The target is the sodium channel toxin meuNaTx-4, from Buthidae.

Target sequence: MKNLFVTLLMIALLTEMEYAANFDDGYPIKNGCRISCIPSEHDDLCNKFCKENKAESGGCDFDADACKCWGELDGMEIWEPKSSKCNSWNDNLITKILEN

Starting minibinder sequence: MDKEVRRLANKLPYLIFLAYRALKKRGKVSEEDFELVKEIHKEFKKKADKAETPEDVVKAFGEVLEKRDGEFMELLIKEIFEQFAEMLQ

Modelled complex:
């Protein structure tokens, strides 16, 4: 263990995060597809979308290049890996979704 | 995967994201640093997918962070700690 802060962080995580109860994450679906985004650039837009749909927060997930929401997700249809396939990343971009 | 394990595995990427976002707002993330954050996130999720206990998840998180050195890594680790501490308030 190179860093005392990492050790303390690991201990604190085991102690406190075991008690968090209702914290989920997922990729909202619009038009049958995940909402596409550019990592870093579109974090605030994804966050806005997520909050407008009752989630706690959101951002552009740089694994999937798609908007991800955290918190309560009951107000949104959430992507499942087996259920969706999209024709065009650009057609479902967060900038277009927020334009209506 | 057990509910507690899955919950913890989902929470830690959120901390990485919050830390990254805080550093970005302060102008402390170069393009090279952002690539490193993406790499850390990806490696953690790969290890966490194999986790069976909460301890496995936390161990994976520590391993990914310890693997790397440098000034940005010191900033990132400190910011992760600060974001976690803020969540507890």
């Amino acid at each position: 263990m190179k860093n005392l802060f990492v050790t303390l962080l690991m201990i604190a995580l085991l102690t406190e995060m075991e008690y968090a109860a209702n914290f989920d994450d997922g990729y909202p679906i619009k038009n049958g597809c995940r909402i596409s985004c550019i990592p870093s650039e579109h974090d605030d837009l994804c966050n806005k979308f997520c909050k407008e749909n009752k989630a706690e927060s959101g951002g552009c997930d740089f694994d999937a290049d798609a908007c991800k929401c955290w918190g309560e997700l009951d107000g949104m249809e959430i992507w499942e890996p087996k259920s969706s396939k999209c024709n065009s990343w650009n057609d479902n971009l967060i900038t277009k979704i927020l334009e209506n | 995967m057990d509910k507690e394990v899955r919950r913890l595995a989902n929470k830690l990427p959120y901390l990485i994201f919050l830390a990254y976002r805080a550093l970005k707002k302060r102008g402390k993330v170069s393009e090279e640093d952002f690539e490193l954050v993406k790499e850390i996130h990806k490696e953690f999720k790969k290890k966490a997918d194999k986790a069976e206990t909460p301890e496995d998840v936390v161990k994976a998180f520590g391993e990914v962070l310890e693997k790397r050195d440098g000034e940005f890594m010191e900033l990132l680790i400190k910011e992760i700690f600060e974001q976690f501490a803020e969540m507890l308030q």

All structures here are computed, and every effect on binding is judged from those models rather than measured.

The first trial is I77T+M87A. Binder I77 rests against target F5 and V6, while M87 has no consistent partner. Predicted affinity decreases, and the starting design remains the incumbent. The variant cannot be docked reliably, so any explanation is tentative, but a small, polar threonine probably suits those two nonpolar neighbours poorly.

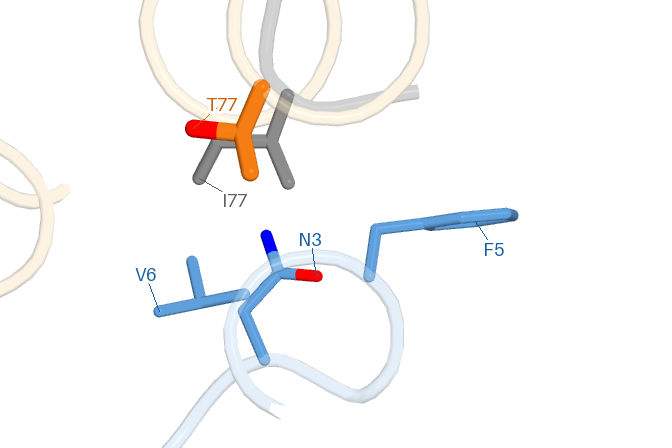
I77T near target N3, F5 and V6, with the old side chain in gray, the new one in orange and target residues in blue. Each close-up shows one of several predicted models, with close polar atoms joined by dashes; some don't hold up in repeat predictions, and the text doesn't count them.

Next is D69E+F81Y. Binder D69 lies in a loop with no regular target contact, and F81 leans on target L8 and L9. The pair is predicted to be tolerated but is not kept. E69 stays out of the interface and Y81 touches the same leucines, which suggests there is room for a hydroxyl.

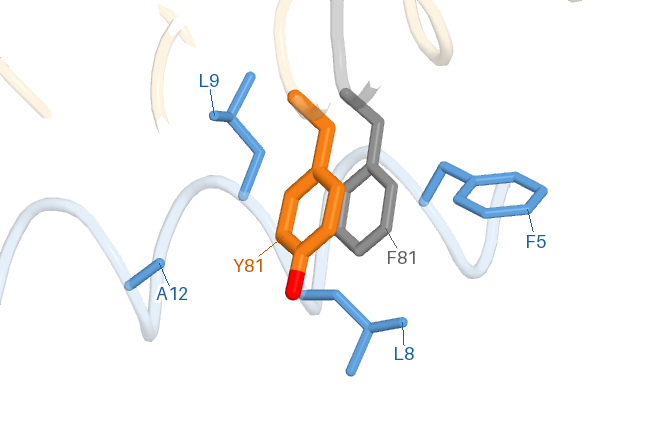
F81Y beside target F5, L8, L9 and A12.

Y14K+E66L alters two separate regions. Binder Y14 lies against target F23, S57 and W70, while E66 hydrogen-bonds to the backbone of target M1 and K2 and touches M1 and V6. This combination is predicted to be damaging and is dropped. No dependable complex emerges. Putting a charge between the target's aromatic rings may be costly, although E66L could also contribute.

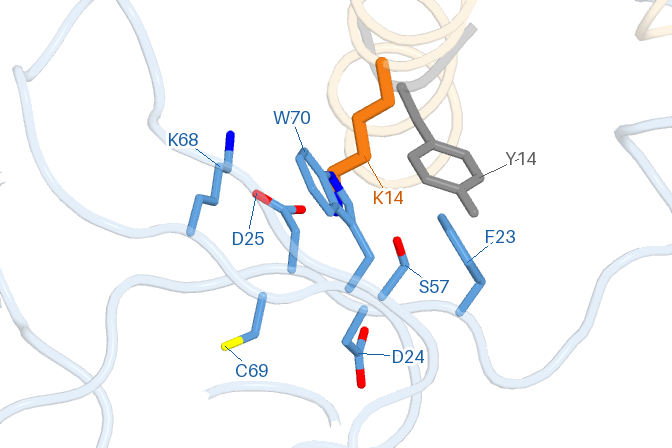
Y14K, overlaid on the earlier design's pose, with target F23, D24, D25, S57, K68, C69 and W70.

In L12F+K24G, binder L12 starts out touching target L13, and K24 hydrogen-bonds to the side chain and backbone of target S40. Predicted affinity hardly moves, so the incumbent stays. Neither new residue holds a contact, and binder Y20 trades its own bond to target S40 for contact with F62. The bonds to S40 seem dispensable.

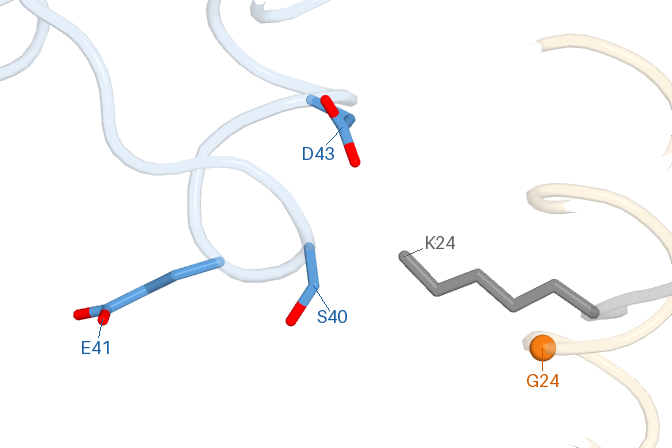
K24G near target S40, E41 and D43.

K24F+E55L replaces that same lysine along with binder E55, which lies against target L14. Predicted affinity decreases and both replacements are discarded. The binding mode becomes uncertain, leaving no contacts to explain the result. Since glycine was acceptable at 24, the new hydrophobic side chains are likelier culprits than the missing bonds to target S40.

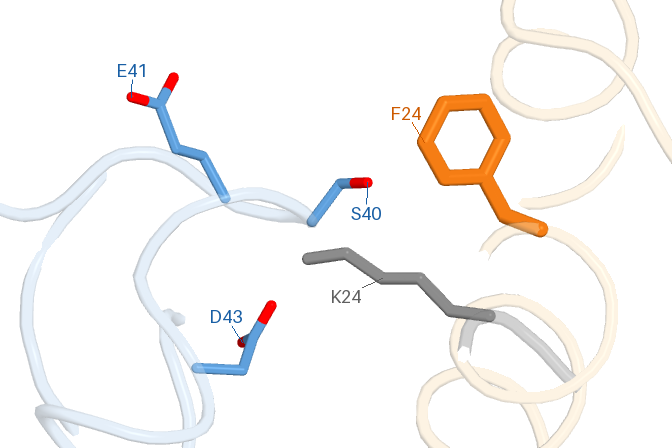
K24F near target S40, E41 and D43.

K38M+H41Y changes two residues in the binder's second helix. Both touch target F62, and H41 also reaches D63. The result is predicted to be severely damaging, and the incumbent is unchanged. With no trustworthy placement to inspect, I can only infer that the fit around target F62 is sensitive to shape or charge at one or both positions.

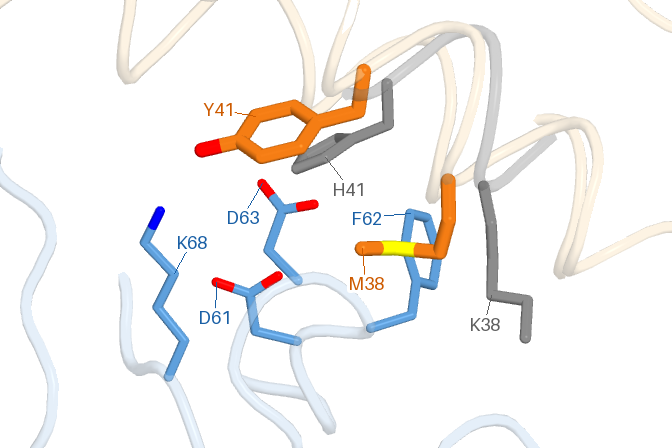
K38M+H41Y, overlaid on the earlier design's pose, with target D61, F62, D63 and K68.

E55Q+V58R is in the third helix, where binder E55 meets target L14 and V58 meets M10 and L14. These replacements are predicted to be tolerated, though neither is adopted. Q55 loses its contact, and R58 lies along target L13 and L14, where its aliphatic stem may substitute for valine. Elsewhere, binder R21 gains a hydrogen bond to target S57, while binder K45 loses its salt bridge to target D63.

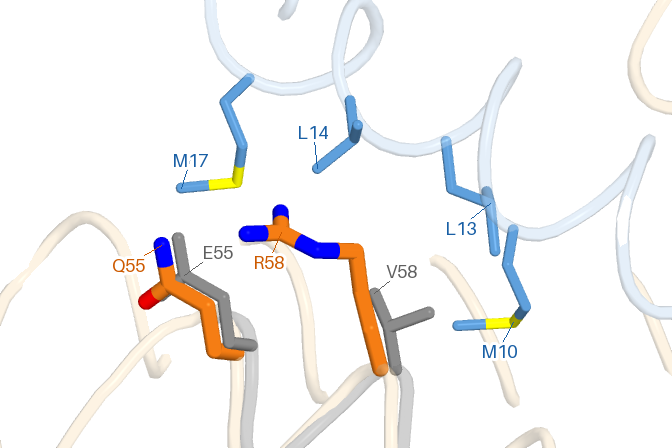
E55Q+V58R with target M10, L13, L14 and M17.

Y14H+F17H swaps two rings in the first helix. Binder Y14 contacts target F23, S57 and W70, and F17 contacts target D43, G59 and W70. Predicted affinity increases, making this the new incumbent. H14 stays against target F23 and W70 and hydrogen-bonds to S57. H17 keeps the old contacts, adds target C60 and F62, and hydrogen-bonds to D43. Binder R21 also forms a salt bridge with target D43, while the bonds to S40 disappear. Histidine plausibly suits this mixed surface because it offers both a flat ring and polar nitrogens, but the two replacements share the credit.

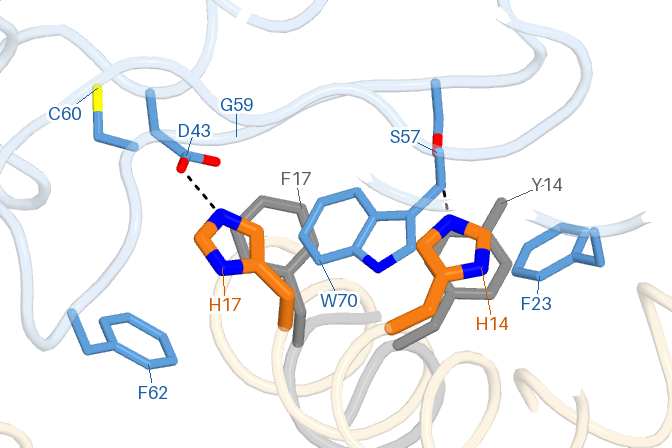
Y14H+F17H with target F23, D43, S57, G59, C60, F62 and W70.

Then comes P13D+F84H. Binder P13 only grazes target W70, whereas F84 contacts target L9, A12, L13 and E16. The pair is predicted to be advantageous and joins the incumbent. D13 makes a salt bridge with target K68, despite sitting near the like charges of D25 and D61. H84 stays on target L13 and hydrogen-bonds to E16. Either polar pairing could help, and removing a proline may also steady the binder's first helix.

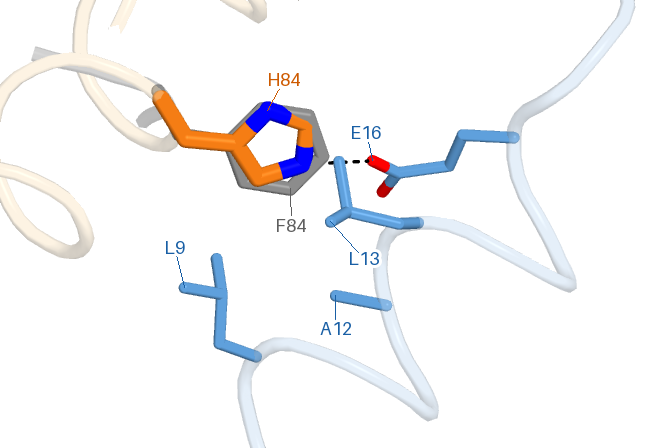
F84H with target L9, A12, L13 and E16.

R7Q+H14Y restores the tyrosine at 14 and replaces binder R7, which rests on target A20 and A21. The outgoing H14 touches target F23, S57 and W70 and hydrogen-bonds to S57. Here predicted affinity decreases, so R7 and H14 remain. Y14 preserves all those interactions, and Q7 even adds hydrogen bonds to target D24 and the backbone of N22. The contacts do not explain the loss, though giving up a positive charge near an acidic loop might.

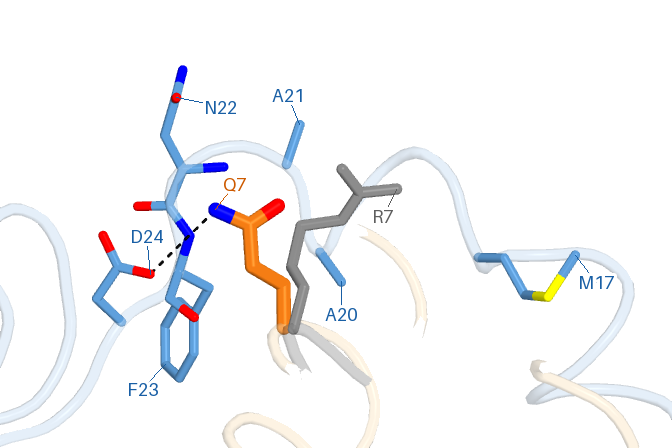
R7Q with target M17, A20, A21, N22, F23 and D24.

H14V+F81I replaces that histidine, with its contacts to target F23, S57 and W70, and binder F81, which sits on target L8 and L9. Predicted affinity is essentially unchanged, and the variant is set aside. V14 still touches target F23 and W70 but loses S57, while I81 settles against target F5 and L9. Apparently neither position strictly needs a ring.

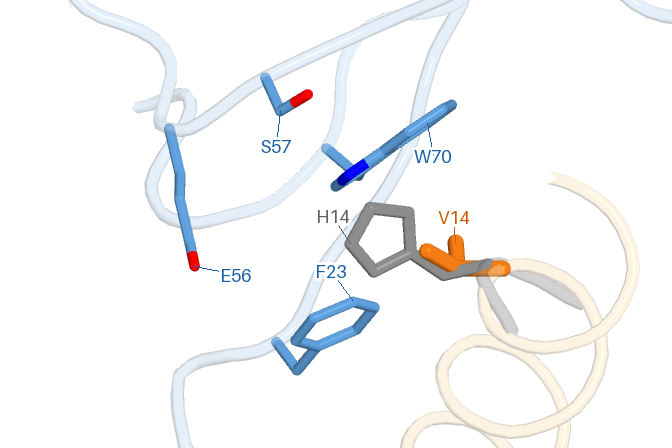
H14V with target F23, E56, S57 and W70.

In Y20F+M87A, binder Y20 is by now resting on target F62, and M87 still has no consistent partner. Predicted affinity increases, and both replacements are carried forward. F20 touches target D43 as well as F62, while A87 just brushes target Y19. The tyrosine had already lost its bond to target S40, so shedding an unpaired hydroxyl may help, although alanine's contribution cannot be separated. Seeing M87A in an improved design also points toward I77T as the problem in the first trial.

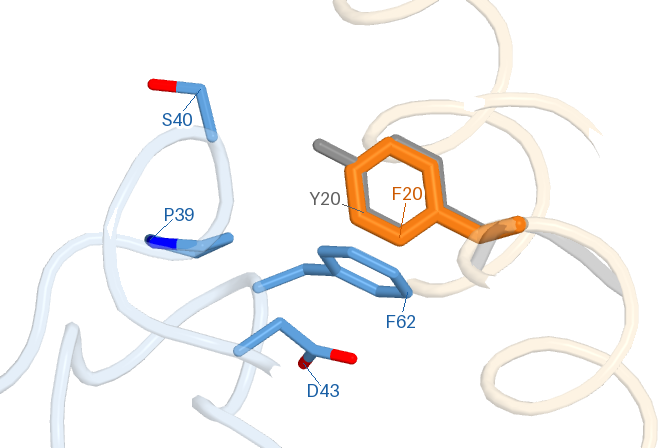
Y20F with target P39, S40, D43 and F62.

K38F+E66Q replaces binder K38, which lies against target F62, and E66, which now touches only target V6. Predicted affinity decreases sharply, and the incumbent stands. The binder shifts, placing F38 against target D43, D44 and N47 and leaving Q66 scarcely in reach of V6. The salt bridge from binder D13 to target K68 breaks, as does the bond from binder N10 to the backbone of target F23. Both variants with a hydrophobic residue at 38 have fared very badly, which implicates that position, though each carried a second replacement.

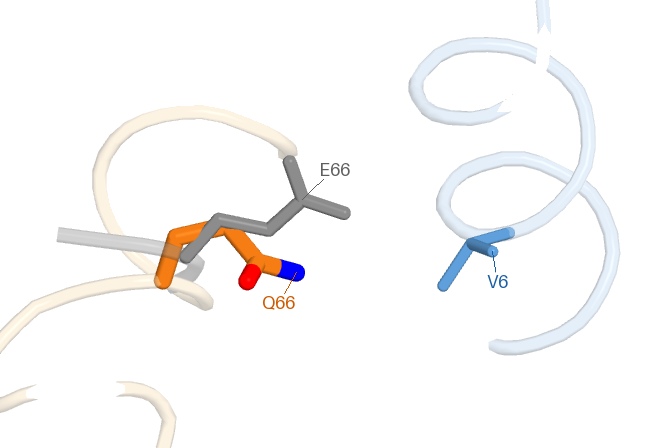
E66Q near target V6, with the old binder overlaid on the new pose.

H14N+E66V revisits binder H14, on target F23, S57 and W70, and binder E66, on target V6. This pairing is predicted to be tolerated and is not retained. N14 keeps both aromatic contacts and the hydrogen bond to target S57. V66 stays on target V6, and its backbone bonds to target K2. Glutamate therefore looks optional at 66, casting more suspicion on Y14K and K38F in the earlier pairs.

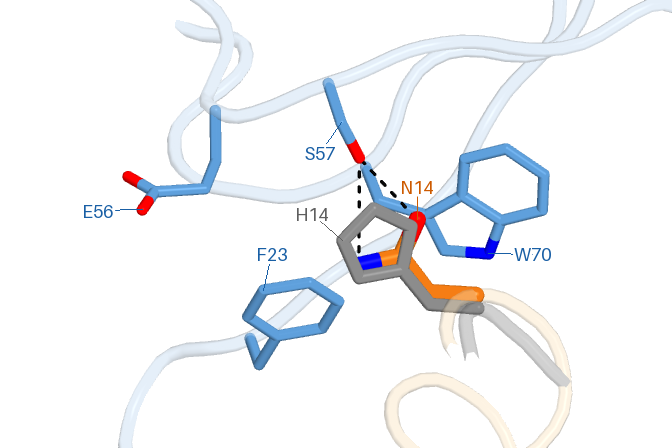
H14N with target F23, E56, S57 and W70.

R21M+F81L again replaces the ring that meets target L8 and L9. It also removes binder R21, which salt-bridges to target D43, touches D44 and N47, and hydrogen-bonds to the backbone of G58. The variant is predicted to be damaging and is left behind. M21 merely touches target D43, while L81 contacts target F5 and L9, just as the tolerated isoleucine did. Losing arginine's charge and hydrogen bonding on this acidic patch is the likelier cause.

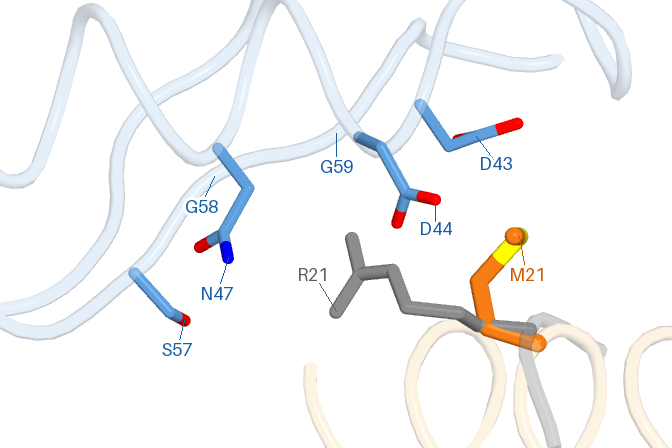
R21M with target D43, D44, N47, S57, G58 and G59.

In R6Y+L15V, binder R6 begins with a salt bridge to target D24, and L15 skims target Y19. Predicted affinity decreases, so the incumbent holds. Y6 hydrogen-bonds to target D25, and V15 has no lasting contact. A neutral hydrogen bond may be a poor substitute for the ion pair, though valine could also weaken the helix.

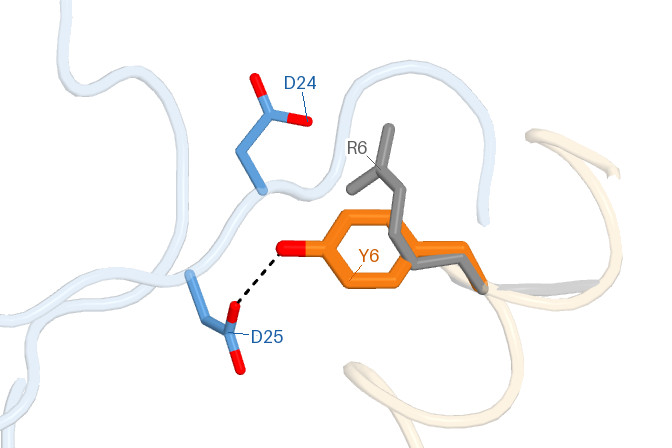
R6Y with target D24 and D25.

The best design overall carries P13D+Y14H+F17H+Y20F+F84H+M87A. Its predicted affinity is far higher than that of the starting design, and its interface is modelled with confidence. The hydrogen bonds first seen from binder H17 and H84 are absent in the final model, so they may matter less than the fit of those rings.

Final sequence: MDKEVRRLANKLDHLIHLAFRALKKRGKVSEEDFELVKEIHKEFKKKADKAETPEDVVKAFGEVLEKRDGEFMELLIKEIFEQHAEALQ

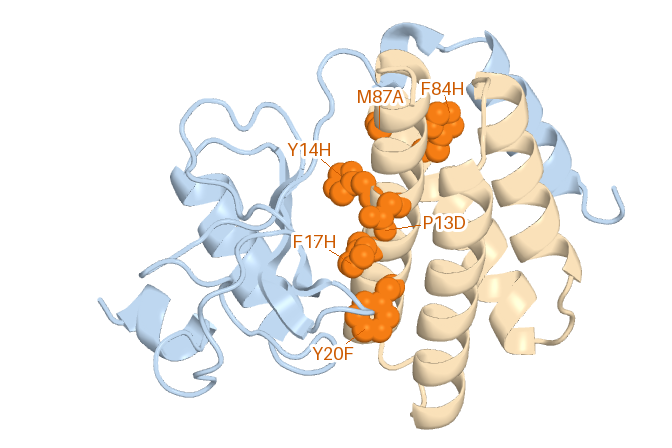
The whole final complex, with the target in pale blue, the binder in pale orange and side chains that differ from the start as orange spheres.

For this target, the predictions favor a first helix that matches the local charges: arginine at binder 6 and 21 for target D24 and D43, and aspartate at 13 for target K68. Around target W70, they favor histidine at 17 and a compact, uncharged residue at 14, where histidine, asparagine and valine all serve. Target F62 is best surrounded by binder F20, F34, V37, K38 and H41. The target's nonpolar N-terminal helix is well covered by binder V58, F61, I77, I80 and F81, with latitude at 58 and 81 and a histidine at 84 along the edge.

The models argue against hydrophobic replacements at binder 38 above all, and also against lysine at 14, threonine at 77, and removing the arginines at 6, 7 or 21. Every trial changed two residues together, so each of these single-position preferences remains an inference.